Student: The target is a bacterial DUF488 domain-containing protein, and the binder is a 63-residue minibinder.

Target sequence: MIKAKRIYDEPEKKDGFRILVDRLWPRGLSKDRAQLDLWLREAAPSDALRKWFGHDPARWDEFKRRYFKELEDKTEAVESIVTKASQGSVTLLYGAKDVYYNNAVALRGFVEQRAENQYMEERGESHDAHRTFNDRAQTHRAHGRRVERRDARHTKKG

Starting binder: SDDEFVREVMRHPDGVEIFQAAQDELAREKGDPDLDDDSVTDEDYERLMELLMRRYRAYLARQ

Predicted complex (target, then binder):
């Protein structure tokens, strides 16, 4: 389970493993307030890409395309997130005020796709009802959503 | 590399404070009290690493 959250929002235990994915440290925030588990600067978009994007919604799709190209060359950083997400909840933290069009939201989408691909490769047989029990709300699973059924109806046609 | 250097600084308990001080100094040099990820340039980032190095070395000398 991976989510994106402003680093200035209050830390919560359900955040799990907390990863900052910006290149600069958030202004005015102490180490104690951040409660950061990892500062993964390597996952941040390049300065040129970030400035070109400027959080412009009209550039969002192209930003994601270019940023994903950058991430293809950052395998170790991406895999560290995927590995942590297989072990529990992960929260990608960012400083930007735009909660919809930012690097952490894009990175979440990239890592979720990588985690889903890895999950499907590792399952040789059905991952049966044992992992879909009621207690999945209390235990962290690599795939907390039942996306495969919705994927088959909608996204797989593209 | 810059990422390796920043990781070394961040292994220290005071690493965040050292990094923040370097960022504050850069902001003062630029006259930009709102310097953030959106406004920083590659040249600014190179300057930031120079400021960080100087502050980190001074910090180590005090230990």
């Amino acid at each position: 389970m991976i989510k994106a959250k402003r680093i200035y929002d209050e830390p919560e235990k359900k955040d799990g493993f907390r990863i900052l994915v910006d290149r600069l440290w958030p202004r005015g925030l102490s180490k104690d307030r951040a409660q950061l588990d990892l500062w993964l600067r390597e996952a941040a978009p390049s300065d040129a890409l970030r400035k070109w994007f400027g959080h412009d919604p009209a550039r969002w799709d192209e930003f994601k395309r270019r940023y994903f190209k950058e991430l293809e060359d950052k395998t170790e950083a991406v895999e560290s997130i995927v590995t942590k997400a297989s072990q529990g909840s992960v929260t990608l933290l960012y400083g930007a005020k735009d909660v919809y069009y930012n690097n952490a939201v894009a990175l979440r989408g990239f890592v979720e796709q990588r985690a889903e691909n890895q999950y499907m490769e590792e399952r040789g047989e059905s991952h049966d009802a044992h992992r879909t029990f009621n207690d999945r709300a209390q235990t962290h699973r690599a795939h907390g959503r039942r996306v495969e059924r919705r994927d088959a109806r909608h996204t797989k046609k593209g | 590399s810059d990422d390796e250097f920043v990781r070394e600084v961040m292994r220290h308990p005071d690493g965040v404070e050292i990094f923040q001080a370097a960022q504050d100094e850069l902001a003062r040099e630029k006259g930009d009290p709102d310097l953030d990820d959106d406004s920083v340039t590659d040249e600014d980032y190179e300057r930031l690493m120079e400021l960080l190095m100087r502050r980190y070395r001074a910090y180590l000398a005090r230990q």

Where do they meet?

Tutor: Around the target's loop from Asp22 to Ser30, plus Trp39, His55 and charged helical residues including Lys31, Arg41 and Arg50. The structures and binding effects, however plausible, are computed rather than measured.

Student: The first mutant combines Gln23→Val and Asp36→Met. Binder Gln23 rests against target Leu24 and Trp25, hydrogen-bonding to the latter's backbone, while binder Asp36 grazes that leucine. Does this favour binding or disfavour it?

Tutor: It is predicted to disfavour it strongly. Valine touches target Leu24 and Arg27, and methionine reaches target Tyr8. Losing glutamine's hydrogen bond may matter, though neither swap is isolated.

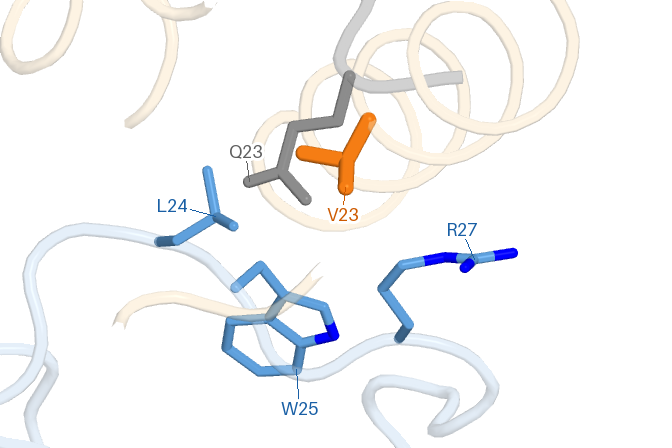
Gln23→Val, old side chain gray and new orange, with target Leu24, Trp25 and Arg27 in blue. Dashes in these pictures mark polar contacts in a single prediction; a bond that most other predictions lack is treated as absent in the text.

Student: Binder Asp38 hydrogen-bonds to target His55. Summarise the consequence of Asp38→Leu.

Tutor: Reduced predicted binding. Leucine leans on target Arg50 instead, which probably cannot repay the lost polar contact.

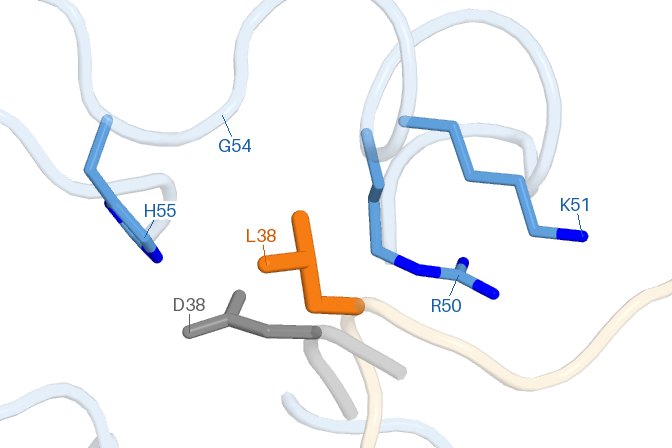
Asp38→Leu with target Arg50, Lys51 and His55.

Student: Binder Val16 sits against target Trp25 and Lys31. Does Val16→Trp reduce binding?

Tutor: Yes, in the prediction. Tryptophan keeps both neighbours and adds target Ser30, but its bulk may stop the second helix from settling.

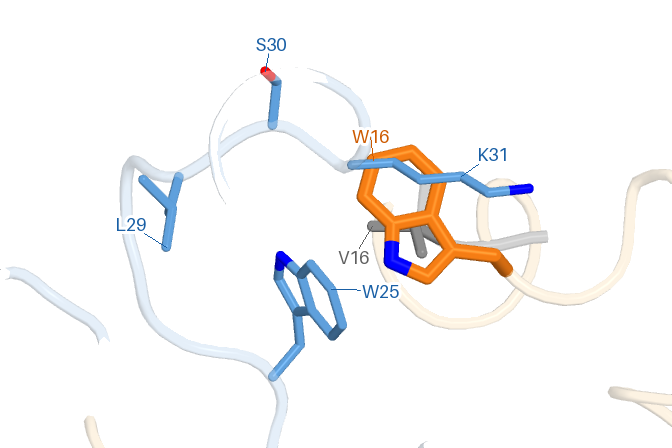
Val16→Trp with target Trp25, Ser30 and Lys31.

Student: Binder Phe19 touches target Trp39, and binder Thr41 skims target Asp47 and Lys51. Do Phe19→Tyr and Thr41→Ser favour binding?

Tutor: They strongly disfavour modelled binding. Tyrosine adds target Trp25, but binder Gln23 loses its packing against target Leu24 and Trp25. The added hydroxyl may disturb this patch, though serine could contribute.

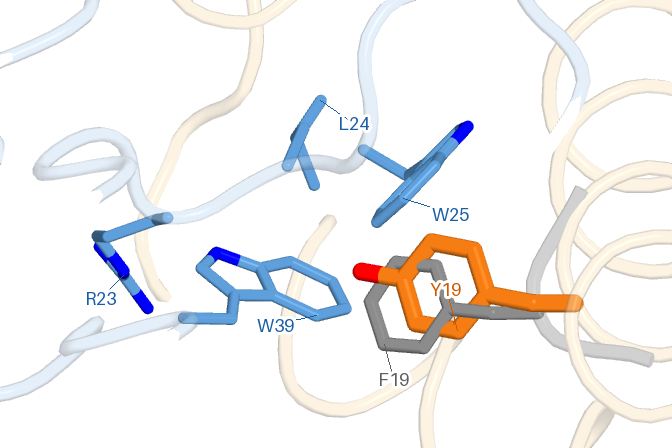
Phe19→Tyr with target Leu24, Trp25 and Trp39.

Student: In the binder's loop, Val40 contacts target Leu24, and its backbone bonds to target Lys51. What follows from Val40→Glu?

Tutor: Weaker predicted binding. Glutamate forms a salt bridge with target Arg50, but lies near negative target Asp47, and the backbone bond disappears. Those costs probably outweigh the gain.

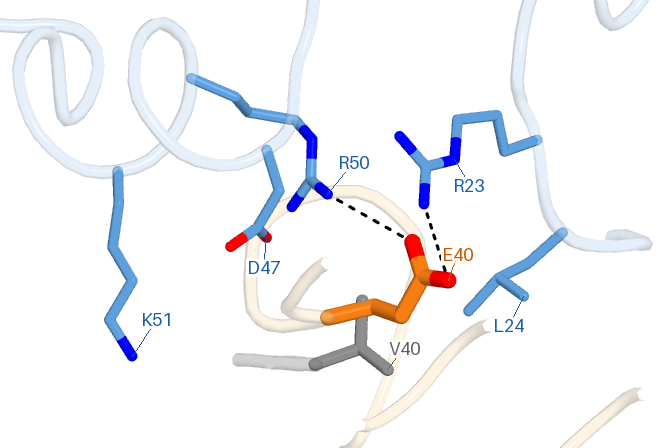
Val40→Glu with target Leu24, Asp47 and Arg50.

Student: Binder Asp34 brushes target Arg27. Binder Asp37 lies against target Asp22 and hydrogen-bonds with target Leu24 and Arg50. Do Asp34→Asn and Asp37→Phe reduce binding?

Tutor: Yes, a large drop is predicted. Asparagine stays peripheral. The ring touches more of the target, including Pro26 and Gly95, but cannot bond to Leu24's backbone, a plausible cost.

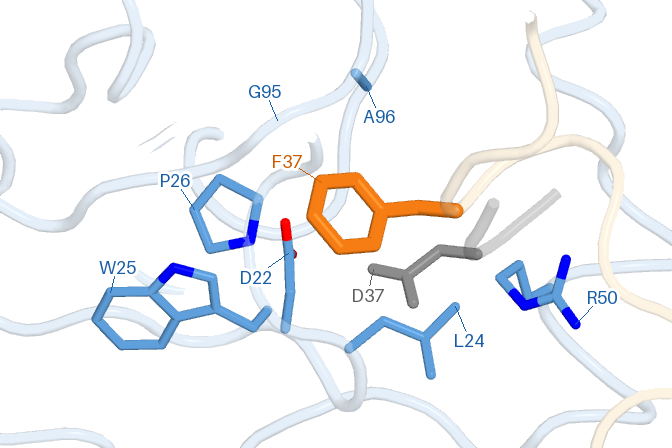
Asp37→Phe with target Asp22, Leu24, Pro26 and Gly95.

Student: Returning to the ring beside target Trp39 and the aspartate beside target Asp22, do Phe19→Tyr and Asp37→Glu help or hinder?

Tutor: They hinder predicted binding. Glutamate bonds to the backbones of target Arg23 and Leu24, and tyrosine adds target Leu24 and Trp25. Binder Gln23 again loses its Leu24 contact, but with so much gained, the contacts don't clearly explain the result.

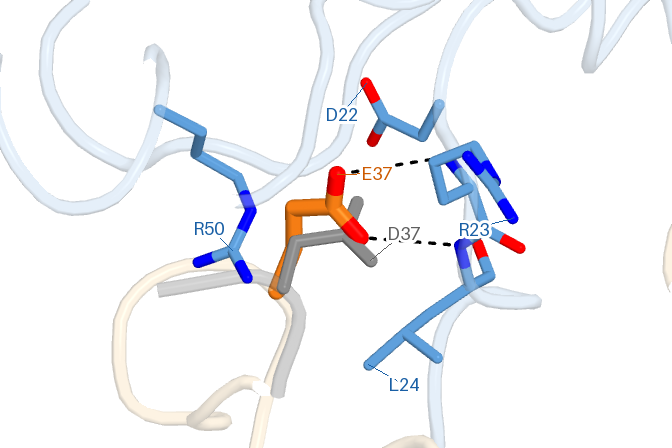
Asp37→Glu with target Asp22, Arg23, Leu24 and Arg50.

Student: Still on the starting binder, Arg11 has no lasting target contact, and Val16 meets target Trp25 and Lys31. Summarise Arg11→Ala with Val16→Ala.

Tutor: Enhanced predicted binding, making this the best design so far. Binder Ala16 keeps both neighbours, and binder Met10 now reaches them too. A smaller side chain may let the helices sit closer to the target, although removing a positive charge could also help.

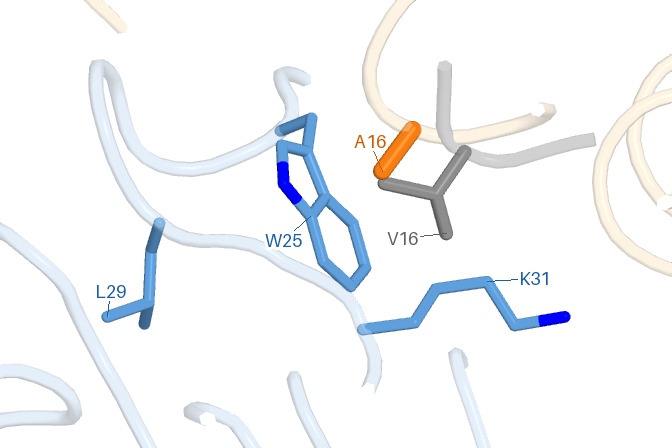
Val16→Ala with target Trp25, Leu29 and Lys31.

Student: With both alanines carried forward, binder Asp37 bonds to the backbones of target Arg23 and Leu24 and pairs with target Arg50. Does Asp37→Ser reduce binding?

Tutor: No, predicted binding roughly holds, though aspartate stays in the design. Serine preserves those backbone bonds, suggesting that they matter more than the charge.

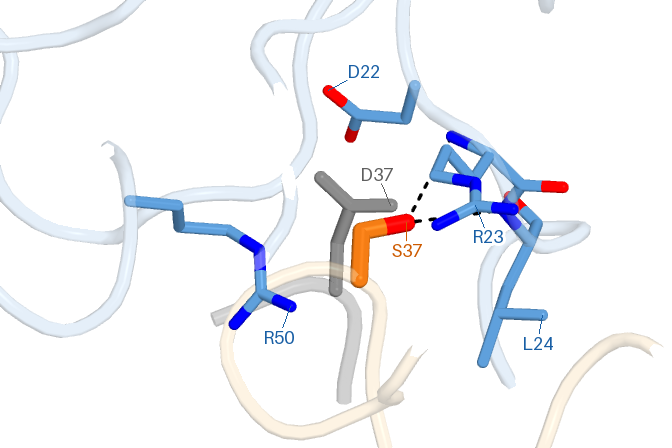
Asp37→Ser with target Arg23, Leu24 and Arg50.

Student: Tyr45, on the binder's third helix, touches target Arg23 and Leu24 and hydrogen-bonds to target Arg41. Does Tyr45→Glu favour binding or disfavour it?

Tutor: It is predicted to favour it, and joins the best design so far. Glutamate forms salt bridges with target Arg23, Arg41 and Arg50. A carboxylate apparently suits this positive cluster better than an aromatic ring.

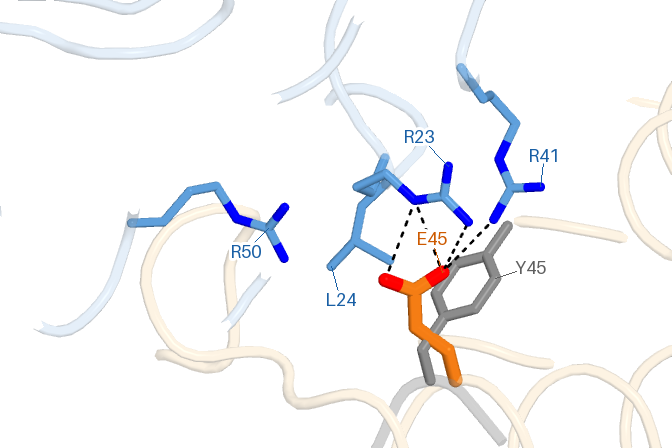
Tyr45→Glu with target Arg23, Arg41 and Arg50.

Student: Met10, on the binder's first helix, nestles against target Trp25 and Trp39. What is the consequence of Met10→Trp?

Tutor: Reduced computed binding, despite added packing with target Lys31 and Leu36. Flexible methionine may fit beside the tryptophans better than a rigid ring does.

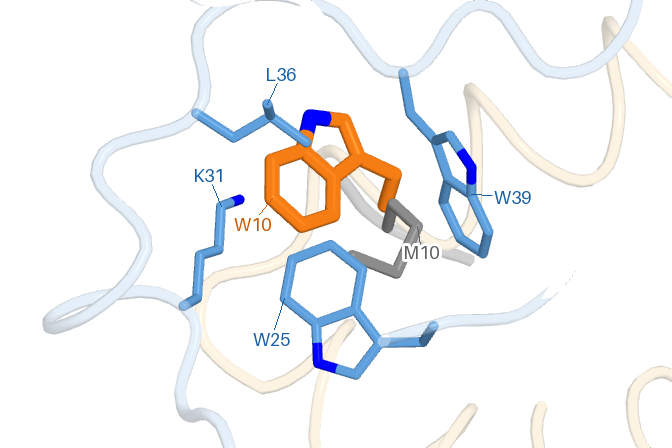
Met10→Trp with target Trp25, Lys31, Leu36 and Trp39.

Student: Binder Gln23 still holds target Leu24 and Trp25, with binder Asp36 just reaching that leucine. Do Gln23→Arg and Asp36→Leu reduce binding?

Tutor: Yes, sharply, in the prediction. The new leucine finds no stable partner. Arginine keeps the backbone bond but trades packing against target Trp25 for target Arg27. That bond alone seems insufficient; shape and charge may count too.

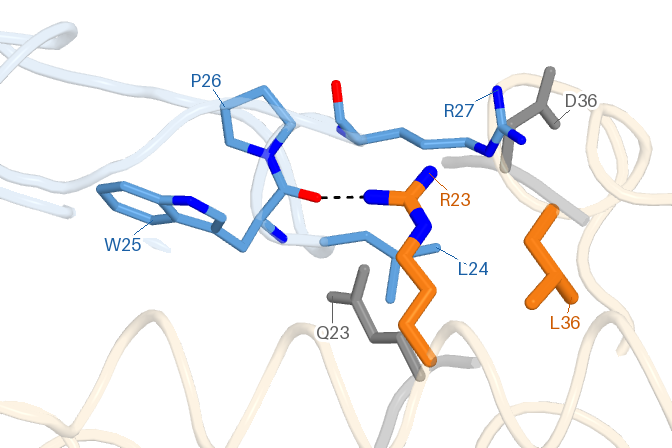
Gln23→Arg and Asp36→Leu with target Leu24, Trp25 and Arg27.

Student: Binder Arg7 forms a salt bridge with target Glu42. Does Arg7→Lys favour binding or disfavour it?

Tutor: Neither, it seems from the prediction, so arginine stays. Lysine makes the same bridge, which probably explains the tie.

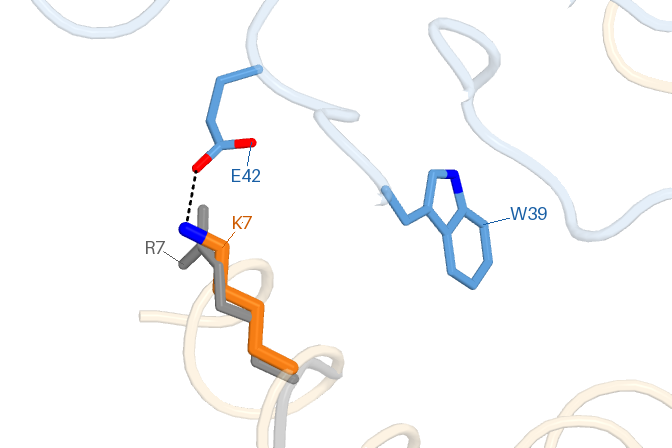
Arg7→Lys with target Trp39 and Glu42.

Student: Binder Gln20 bonds to the target's backbone at Gly28, as binder Asp37 does at target Arg23 and Leu24. Summarise Gln20→Val with Asp37→Trp.

Tutor: Greatly reduced predicted binding. Valine touches target Trp25, while tryptophan spreads to target Ala44 and Pro45 and bonds to target Asp47. Both give up their bonds to the target loop's backbone, which extra packing apparently cannot replace.

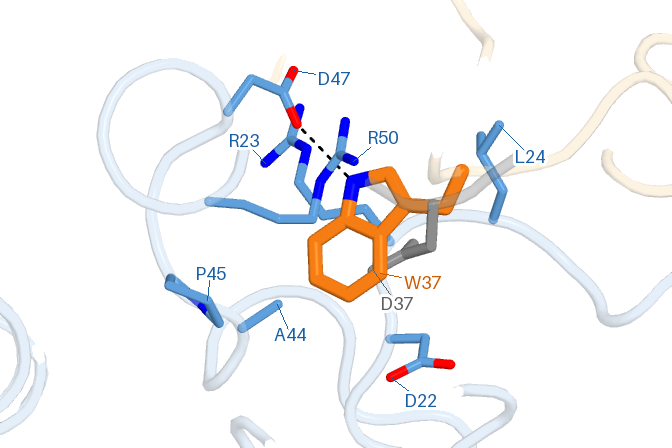
Asp37→Trp with target Arg23, Leu24, Ala44, Pro45 and Asp47.

Student: Binder Arg7 pairs with target Glu42, and binder Phe19 now touches target Trp25 and Trp39. Do Arg7→Ala and Phe19→Met reduce binding?

Tutor: No, they increase predicted binding, and both enter the best design so far. Alanine abandons the salt bridge, so it seems dispensable. Methionine keeps both tryptophans and may fit them more comfortably, but neither swap can take sole credit.

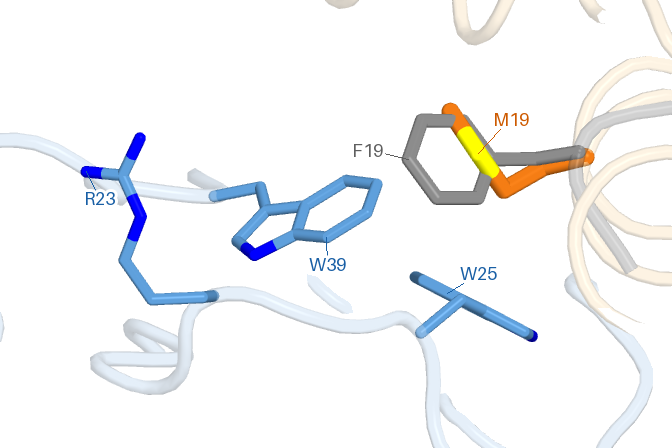
Phe19→Met with target Trp25 and Trp39.

Student: Binder Glu45 bridges target Arg23 and Arg41, and binder Met49 grazes the latter. Do Glu45→His and Met49→Val favour binding?

Tutor: They heavily disfavour modelled binding. Histidine hydrogen-bonds to both arginines without salt bridges, and valine falls out of contact. The lost negative charge is the likelier cause, though the swaps come together.

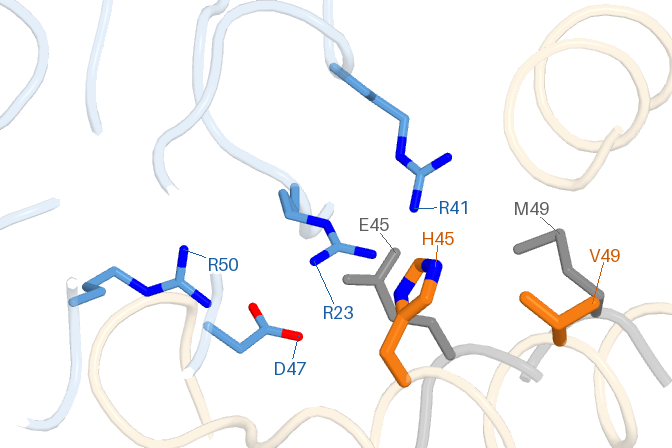
Glu45→His and Met49→Val with target Arg23 and Arg41.

Student: Which design is best overall?

Tutor: The one carrying Arg7→Ala, Arg11→Ala, Val16→Ala, Phe19→Met and Tyr45→Glu. Its predicted binding is far better than the start's, with a confidently modelled interface.

Final binder: SDDEFVAEVMAHPDGAEIMQAAQDELAREKGDPDLDDDSVTDEDEERLMELLMRRYRAYLARQ

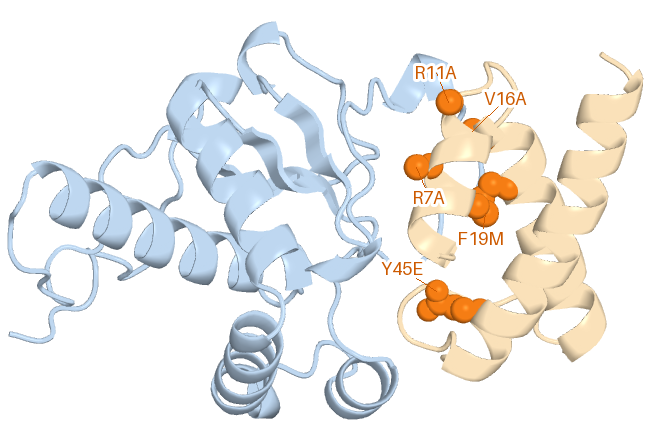
The final complex, target pale blue and binder pale orange, with changed side chains as orange spheres.

Student: What does this target want from a binder?

Tutor: The predictions favour a negative side chain at binder position 45, facing target Arg23 and Arg41. Around target Trp25 and Trp39, they favour small or flexible nonpolar residues: the binder's Ala16, Met10 and Met19. Along the target loop's backbone, they favour hydrogen bonds from binder Gln20, Gln23 and aspartate or serine at 37. Binder Asp38 and Val40 are worth keeping for target His55 and Leu24, respectively.

On the binder, they discourage tryptophan at 10 or 16, leucine at 38 and glutamate at 40. Paired swaps also cast doubt on tyrosine at 19, aromatic rings at 37 and replacing Gln23. Here, fit and well-placed polar groups appear to count for more than extra contacts.